# Designing a minibinder against an iguanian C-type lectin domain

A leucine on the outer face of a helix is the landmark of this site, on a C-type lectin domain-containing protein from Iguania. Glutamates flank it, and the helix runs past a serine into a loop.

The target sequence, possibly one domain of the full protein: MFGLHLSLCGLLVVTFFPQGSQGIKCENGWFPYERSCYGYFQDKVTWNEAELECLSQGAESHLASILNEKEMNAVSNSLQHLFKIETPIWIGLYDKGGTHRRWRWIDLSAVNYAPWGKNEPNNKNGKEDCAAMRPTNLTQWNDENCNMRYNYLCKITKP

The starting 83-residue minibinder: QDEDDNEDRLLEVIRNLLKLLMRFAKAPDGYNVEEIFDFLLNEFEAHFKKVAGDVGDDEARRVVKIFRRAMERMKKKRKRRKR

This is the structural model for those sequences.
């Protein structure tokens, strides 16, 4: 049974119960969460090169912002399930350095959530720092020298 | 140190240009976006080398490579809109 007569109920289900195949559609290799799609890339590049690579995917694509615990858990679970994680993973949080720290998302989202790892951020550079997900615990971040070459995570949010 | 500041400013300009390119992927077919983009890319590379020195040359090459990939993606998107 039966493709049956779910056509009317199916319309209702689509509107009230988002389905993986009926919710946000992402390009091949990208995984969804809510209205966003995320792409994990295994090239080892600097933070700035990673942001440029993300932008090359589309005008609204950036290094990923992760704005709350539910998003963090969903993204980290998808990463662990779908990929082999071998390096820290660049995300879109950065700090320009200077006399006091101002962490910012490159996609201009507000910074209200930052699950730093133990003893982070440590500001060893005194200059511009960048955030990466820890490969041993993707729900925690480290501040890293932006010139390190790591894998990276892009995010596109659909209107 | 001055090279780092110039590199940061150039990277910001390139990010903005790349955003514009990706928006032009939706532009009407009458635009020769590829020629405009090639011109801007060549001007950027020349300018970056002037202000950044030898270290900047490597950065310029990597940035140019990323930019060219974006151009290829833009060309794909425009072809998909045509029959």
């Amino acid at each position: 049974m039966f493709g049956l007569h779910l056509s009317l109920c199916g319309l209702l289900v689509v509107t009230f119960f988002p389905q993986g195949s009926q919710g946000i559609k992402c390009e091949n290799g990208w995984f969804p969460y809510e209205r966003s799609c995320y792409g994990y890339f295994q090239d080892k590049v600097t933070w700035n090169e990673a942001e440029l690579e993300c932008l090359s995917q589309g005008a609204e694509s950036h290094l990923a912002s992760i704005l709350n615990e539910k998003e963090m858990n969903a993204v980290s679970n998808s990463l662990q399930h779908l990929f082999k994680i071998e390096t820290p993973i660049w995300i879109g949080l950065y700090d320009k350095g200077g006399t006091h720290r101002r962490w910012r998302w490159i996609d201009l989202s507000a910074v209200n959530y930052a699950p730093w790892g133990k003893n982070e951020p440590n500001n060893k550079n005194g200059k511009e720092d960048c955030a990466a997900m820890r490969p041993t615990n993707l729900t925690q971040w480290n501040d890293e020298n932006c010139n390190m070459r790591y894998n990276y995570l892009c995010k596109i949010t659909k209107p | 140190q001055d090279e780092d500041d110039n590199e940061d400013r150039l990277l910001e300009v390139i990010r903005n240009l790349l955003k514009l390119l990706m928006r032009f992927a939706k532009a009407p077919d009458g635009y020769n976006v590829e020629e405009i983009f090639d011109f801007l890319l060549n001007e950027f590379e020349a300018h970056f080398k002037k202000v950044a020195g030898d270290v900047g040359d490597d950065e310029a090459r990597r940035v140019v490579k990323i930019f060219r990939r974006a151009m290829e993606r833009m060309k794909k998107k425009r072809k998909r809109r045509k029959r």

The structures and binding effects described here all come from computation, and none has been measured.

Binder helix 1 initially lays Ile14, Arg15 and Leu18 over the target's Leu52/Leu55 patch. Helix 3 runs alongside, offering arginines to the target's Glu49, Glu53 and Ser56. Mutations always refer to the binder, and each candidate is compared with the parent sequence, meaning the best design up to that point.

## The helix 3 edge

The first candidate is Glu59Thr, and its predicted effect is positive. Neither side chain makes a steady target contact here, and the binder loses packing from Val63 to target Leu52 and from Ile66 to target Glu49, so the contacts don't explain the gain. Removing a negative charge near an acidic surface may help. Thr59 joins the parent sequence.

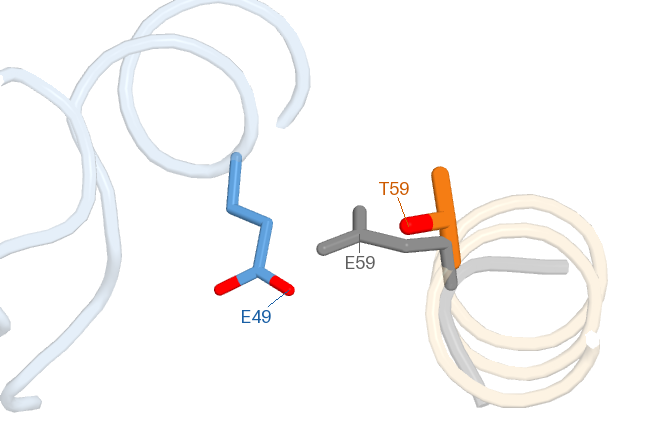
Glu59Thr near target Glu49, with the old side chain gray, the new one orange and target residues blue. The close-ups each come from a single predicted structure, whose polar contacts are dashed; the text goes by what most predictions agree on, which may be fewer bonds.

## The leucine patch and its borders

Leu18Ile, Lys19Glu and Arg62Lys together have a strongly negative predicted effect. No reliable bound structure emerges, leaving only the old contacts to reason from. Leu18 rests on the target's Leu52, Leu55 and Ser56, Lys19 grazes its Leu55, Ala59 and His62, and Arg62 forms a salt bridge with its Glu49. Isoleucine branches closer to the backbone and may fit poorly, while Glu19 adds acid to face an acidic site. Neither idea is tested separately.

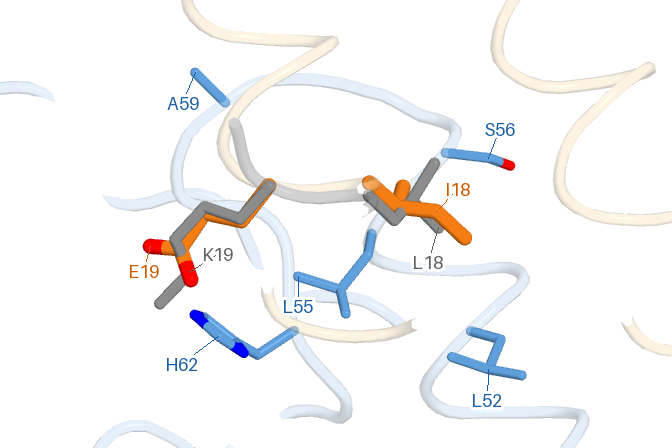
Leu18Ile and Lys19Glu with target Leu52, Leu55, Ser56, Ala59 and His62.

For Leu18Phe, Met22Leu and Asp58Ser, the prediction is also very negative, with no dependable placement of the binder. In the parent, Met22 lies against target Gly58 and Ala59, and Asp58 only brushes target Arg149. An aromatic ring could crowd the leucine patch, or branched Leu22 could fit the loop less well than flexible methionine.

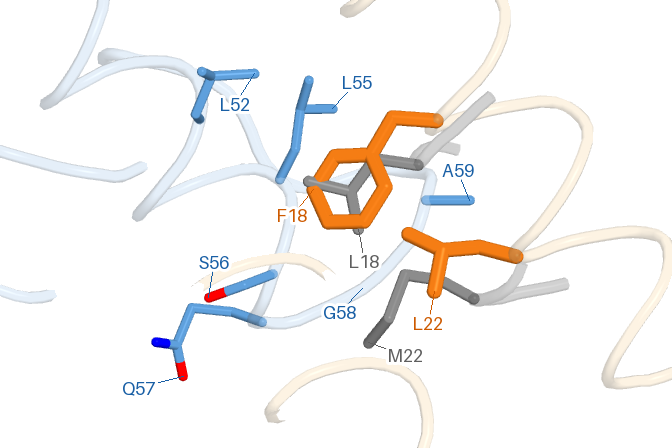
Leu18Phe and Met22Leu beside target Leu52 and the stretch from Leu55 to Ala59.

The next candidate combines Arg15Pro, Met22Val and Ile66Leu, to a sharply negative predicted effect. Its docking is uncertain. Arg15 normally packs against the target's Glu51, Leu52 and Leu55, and Ile66 against its Leu52 and Glu53. Proline gives up that long side chain and tends to disrupt helices, making it a suspect, although the other mutations also reshape packing surfaces.

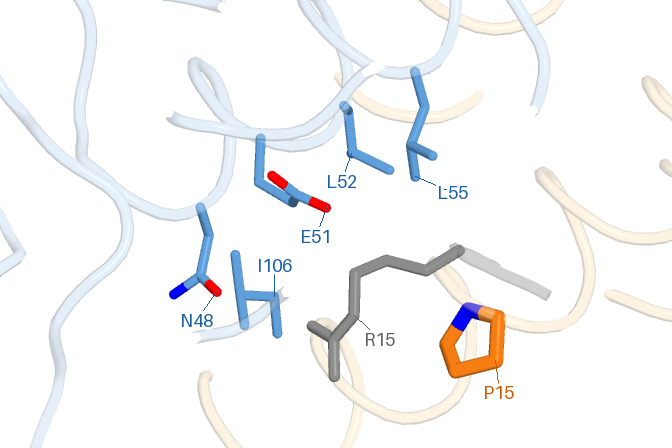
Arg15Pro laid onto the parent's pose, with target Asn48, Glu51, Leu52, Leu55 and Ile106.

Arg15Ser with Arg69Lys and Arg73Asn comes out heavily negative in the prediction, again without a trustworthy complex. Serine is probably too short to replace Arg15's packing. On helix 3, the parent's Arg69 pairs with target Glu53, and Arg73 hydrogen-bonds to target Ser56, including its backbone. Lysine retains the charge, whereas asparagine loses both charge and reach.

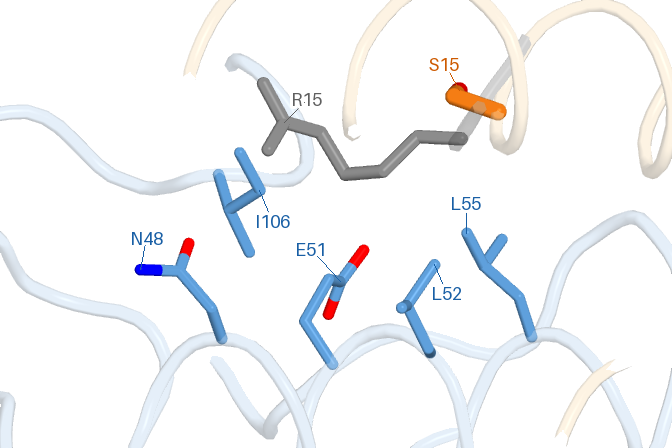
Arg15Ser overlaid on the parent's pose, near target Asn48, Glu51, Leu52, Leu55 and Ile106.

Combining Arg15Glu, Lys19Thr and Ile66Phe gives a large negative predicted effect, and the binder finds no convincing position. Glu15 would put a negative charge beside target Glu51, Thr19 removes a positive one, and Phe66 adds bulk where isoleucine meets target Leu52 and Glu53. Any of these could contribute.

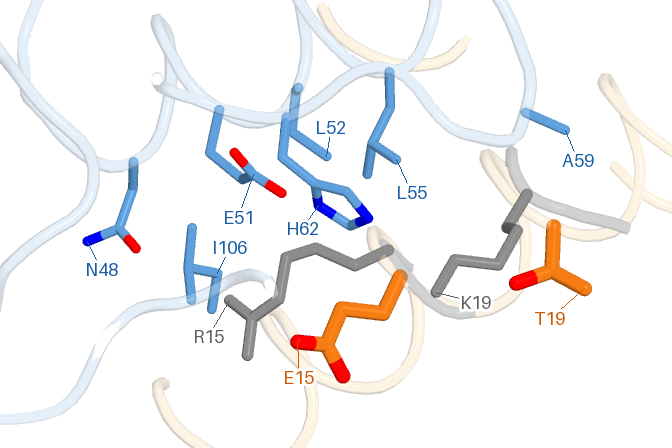
Arg15Glu and Lys19Thr superimposed on the parent's pose, with target residues including Glu51, Leu55 and His62.

## Around Ser56 and the loop

Met22Val, Arg23Lys and Arg73Lys have a predicted effect that is far into the negative. Although they look conservative, the binding arrangement becomes unreliable. The parent's Arg23 packs on target Ala59 and forms a salt bridge with target Glu60. Lysine keeps the charge at 23 and 73 but lacks arginine's broad hydrogen-bonding head, and valine may not reach the loop as Met22 does.

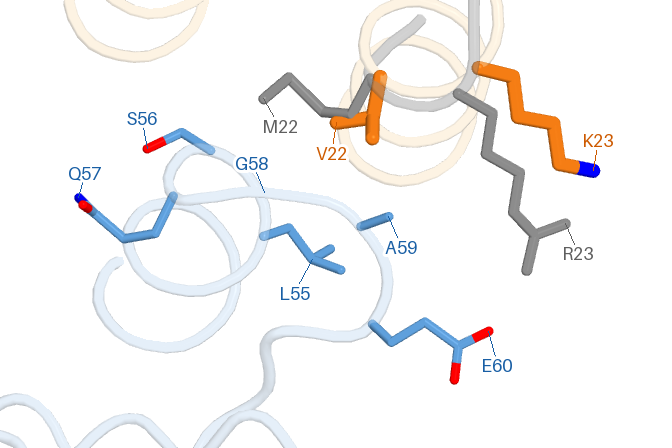
Met22Val and Arg23Lys along the target from Leu55 to Glu60.

With Leu18Tyr, Lys19Val and Lys77Thr, the predicted effect is severely negative. There is no credible complex to inspect. Tyrosine puts a large, polar-tipped ring where leucine covers the hydrophobic patch. Lys19 and Lys77 make only light contact in the parent, the latter with target Gln57, but valine and threonine both remove charge and are relatively poor helix formers.

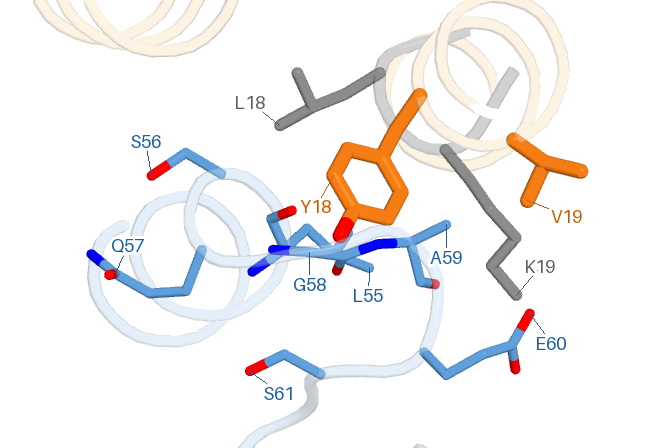
Leu18Tyr and Lys19Val laid onto the parent's pose, beside target Leu55 through Ser61.

Lys19Gln, Met22Ser and Arg69His likewise produce a strongly negative prediction and no well-defined binding mode. Serine offers little to replace methionine's packing on target Gly58 and Ala59. Histidine, shorter and mostly neutral, would struggle to keep Arg69's salt bridge with target Glu53, and Gln19 drops another charge.

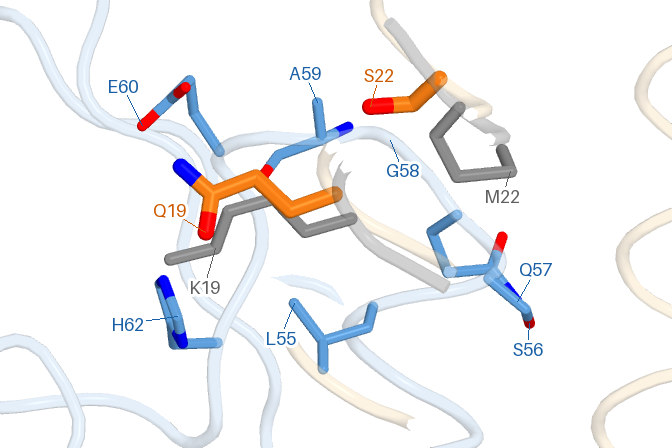
Lys19Gln and Met22Ser overlaid on the parent's pose, with target Leu55 through Glu60 and His62.

Arg73Gln is tried alone, and the predicted effect is very negative. This one mutation is enough to leave the binder without a reliable placement. Glutamine can donate hydrogen bonds, but probably lacks the reach and geometry with which arginine holds target Ser56. That would also fit the asparagine and lysine candidates, and the parent keeps Arg73.

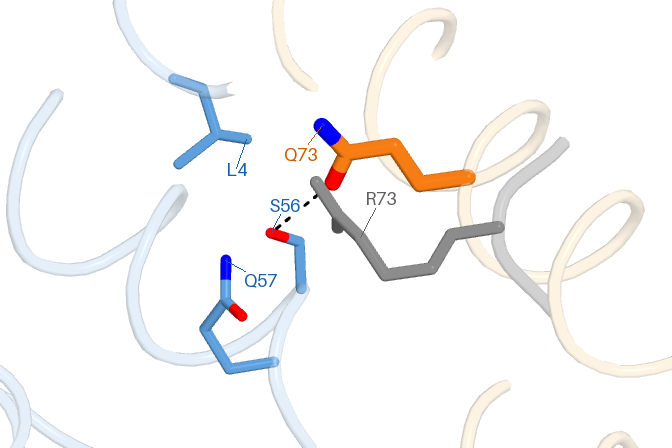
Arg73Gln with target Leu4, Ser56 and Gln57.

## Along helix 1 and its helix 3 neighbors

Leu18Phe by itself has a large negative predicted effect, with no convincing complex. Leucine's seat on target Leu52, Leu55 and Ser56 evidently needs more than hydrophobicity. A preference for leucine's particular shape would fit the isoleucine and tyrosine candidates too, though those carry other mutations. Leu18 stays.

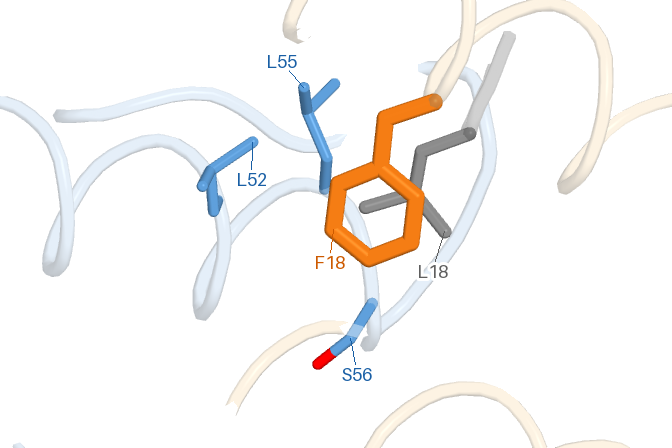
Leu18Phe against target Leu52, Leu55 and Ser56.

Asp8Gln, Leu11Tyr and Lys26Glu together give a strongly positive predicted effect. Asp8 sits close to the like-charged target Glu128, and neutral Gln8 presumably relieves that repulsion while only grazing Glu128 and Asn48. Tyr11 retains leucine's packing on target Asn48 and adds Leu52. Where Lys26 has no steady contact, Glu26 packs on target Gly58 and hydrogen-bonds to the backbone of Ala59.

The binder's Lys19 also engages the target loop, gaining a salt bridge to Glu60 and hydrogen bonds to His62 and the Ala59 backbone. Meanwhile, its Arg15 and Leu18 lose contact with target Leu52. The credit can't be divided among the mutations, and all three enter the parent sequence.

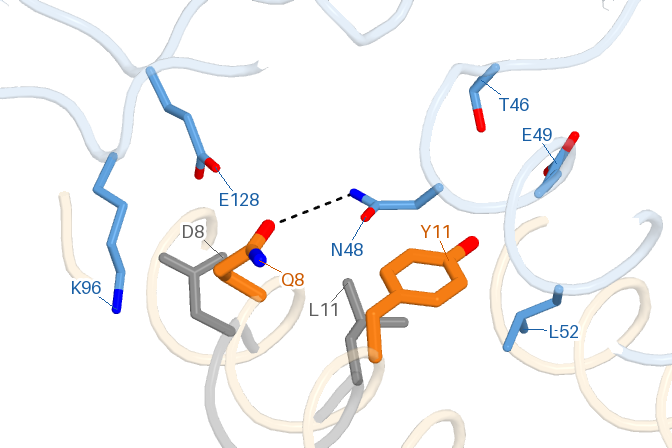
Leu11Tyr and Asp8Gln with target Thr46, Asn48, Glu49, Leu52, Lys96 and Glu128.

The predicted effect of Asp4Ser, Glu7Leu and Lys19Phe is negative. Ser4 loses aspartate's salt bridge to target Lys127, and Leu7 gives up a faint contact with target Asn147. Phe19 packs on target Leu55 and Ala59 but cannot make lysine's salt bridge or hydrogen bonds. The binder's Lys77 also loses a hydrogen bond that it makes in this parent to the target's Gln57 backbone. Lost polar contacts are a plausible cause, and the parent is unchanged.

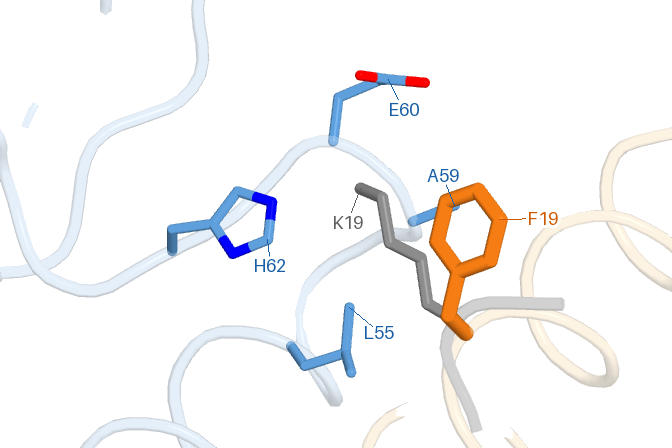
Lys19Phe with target Leu55, Ala59, Glu60 and His62.

Tyr11Leu, Arg69Lys and Lys77Arg yield a positive predicted effect. Lys69 keeps the salt bridge to target Glu53, and Arg77 keeps the hydrogen bond to the target's Gln57 backbone. Leu11 packs on target Asn48 but gives up Leu52. The binder's Arg15 leaves target Ile106, returns to Leu52 and hydrogen-bonds to Asn48, while its Met22 picks up target Ser56. The smaller residue at 11 may give Arg15 room to settle. This candidate becomes the parent sequence.

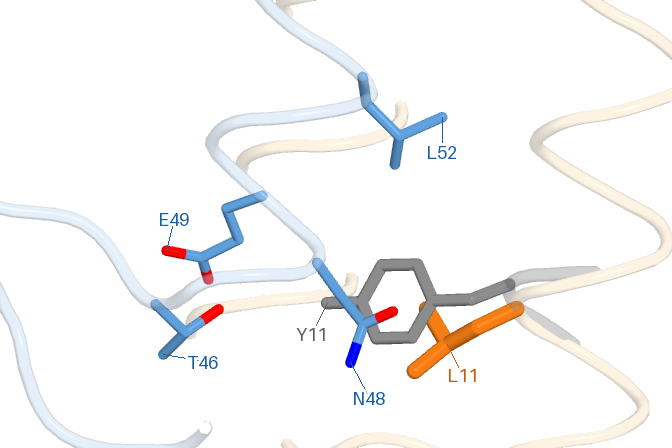
Tyr11Leu beside target Thr46, Asn48, Glu49 and Leu52.

Applying Leu11Tyr alone to that parent has a negative predicted effect. Tyrosine touches more of the target, adding Glu49 and Leu52 to Asn48. However, the binder's Arg15 shifts back to target Ile106 and loses Asn48 and Leu52, and the hydrogen bond that Thr59 now makes to target Glu49 disappears. The ring seems to displace more useful interactions, which suggests that the earlier gain with Tyr11 came from its companion mutations. Leu11 is retained.

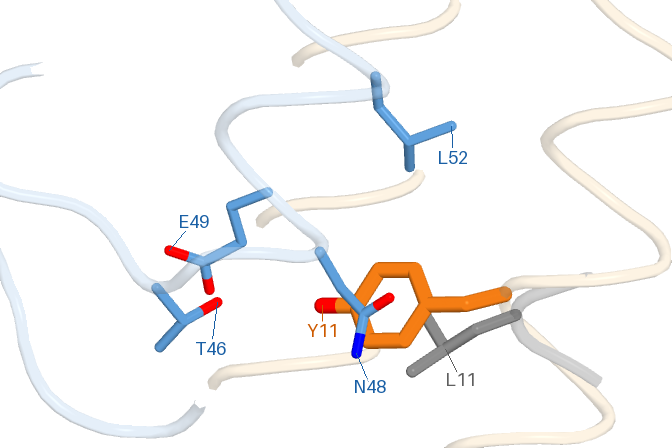
Leu11Tyr beside target Thr46, Asn48, Glu49 and Leu52.

## The whole interface

The best design overall comes from the Tyr11Leu, Arg69Lys and Lys77Arg candidate: QDEDDNEQRLLEVIRNLLKLLMRFAEAPDGYNVEEIFDFLLNEFEAHFKKVAGDVGDDTARRVVKIFRKAMERMKKRRKRRKR

It differs from the start by Asp8Gln, Lys26Glu, Glu59Thr, Arg69Lys and Lys77Arg. Its predicted binding is far better, and its interface is modelled with confidence.

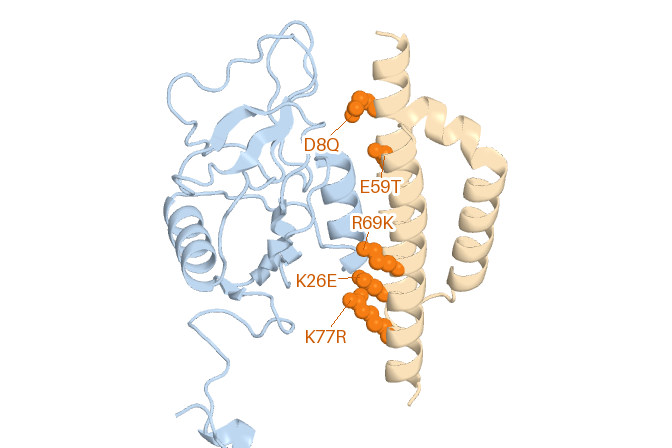
The final complex, with the target pale blue, the binder pale orange and side chains that differ from the start as orange spheres.

The predictions favor aliphatic cover for the target's leucines, with binder Ile14 and Ile66 on Leu52 and Leu18 on Leu55. Leucine at 11 sits on target Asn48 and appears to leave room for Arg15. Single mutations give the firmest guidance: keep Leu18 and Leu11, and keep Arg73 for target Ser56.

Around that core, the favored design answers target acids with long positive side chains: Arg62 for Glu49 and Glu53, lysine or arginine at 69 for Glu53, and Lys19 and Arg23 for Glu60. Flexible Met22 and hydrogen-bonding Glu26 follow the target loop, and Arg77 reaches the target's Gln57 backbone. Neutral polar residues are favored at binder positions 59 and 8. Apart from Thr59, these preferences rest on contacts and combined mutations, so they are less certain.

The predictions argue against aromatic rings at 11 and 18, a shorter side chain at 73 and, more tentatively, acids facing the target's glutamates or a hydrophobic replacement for Lys19.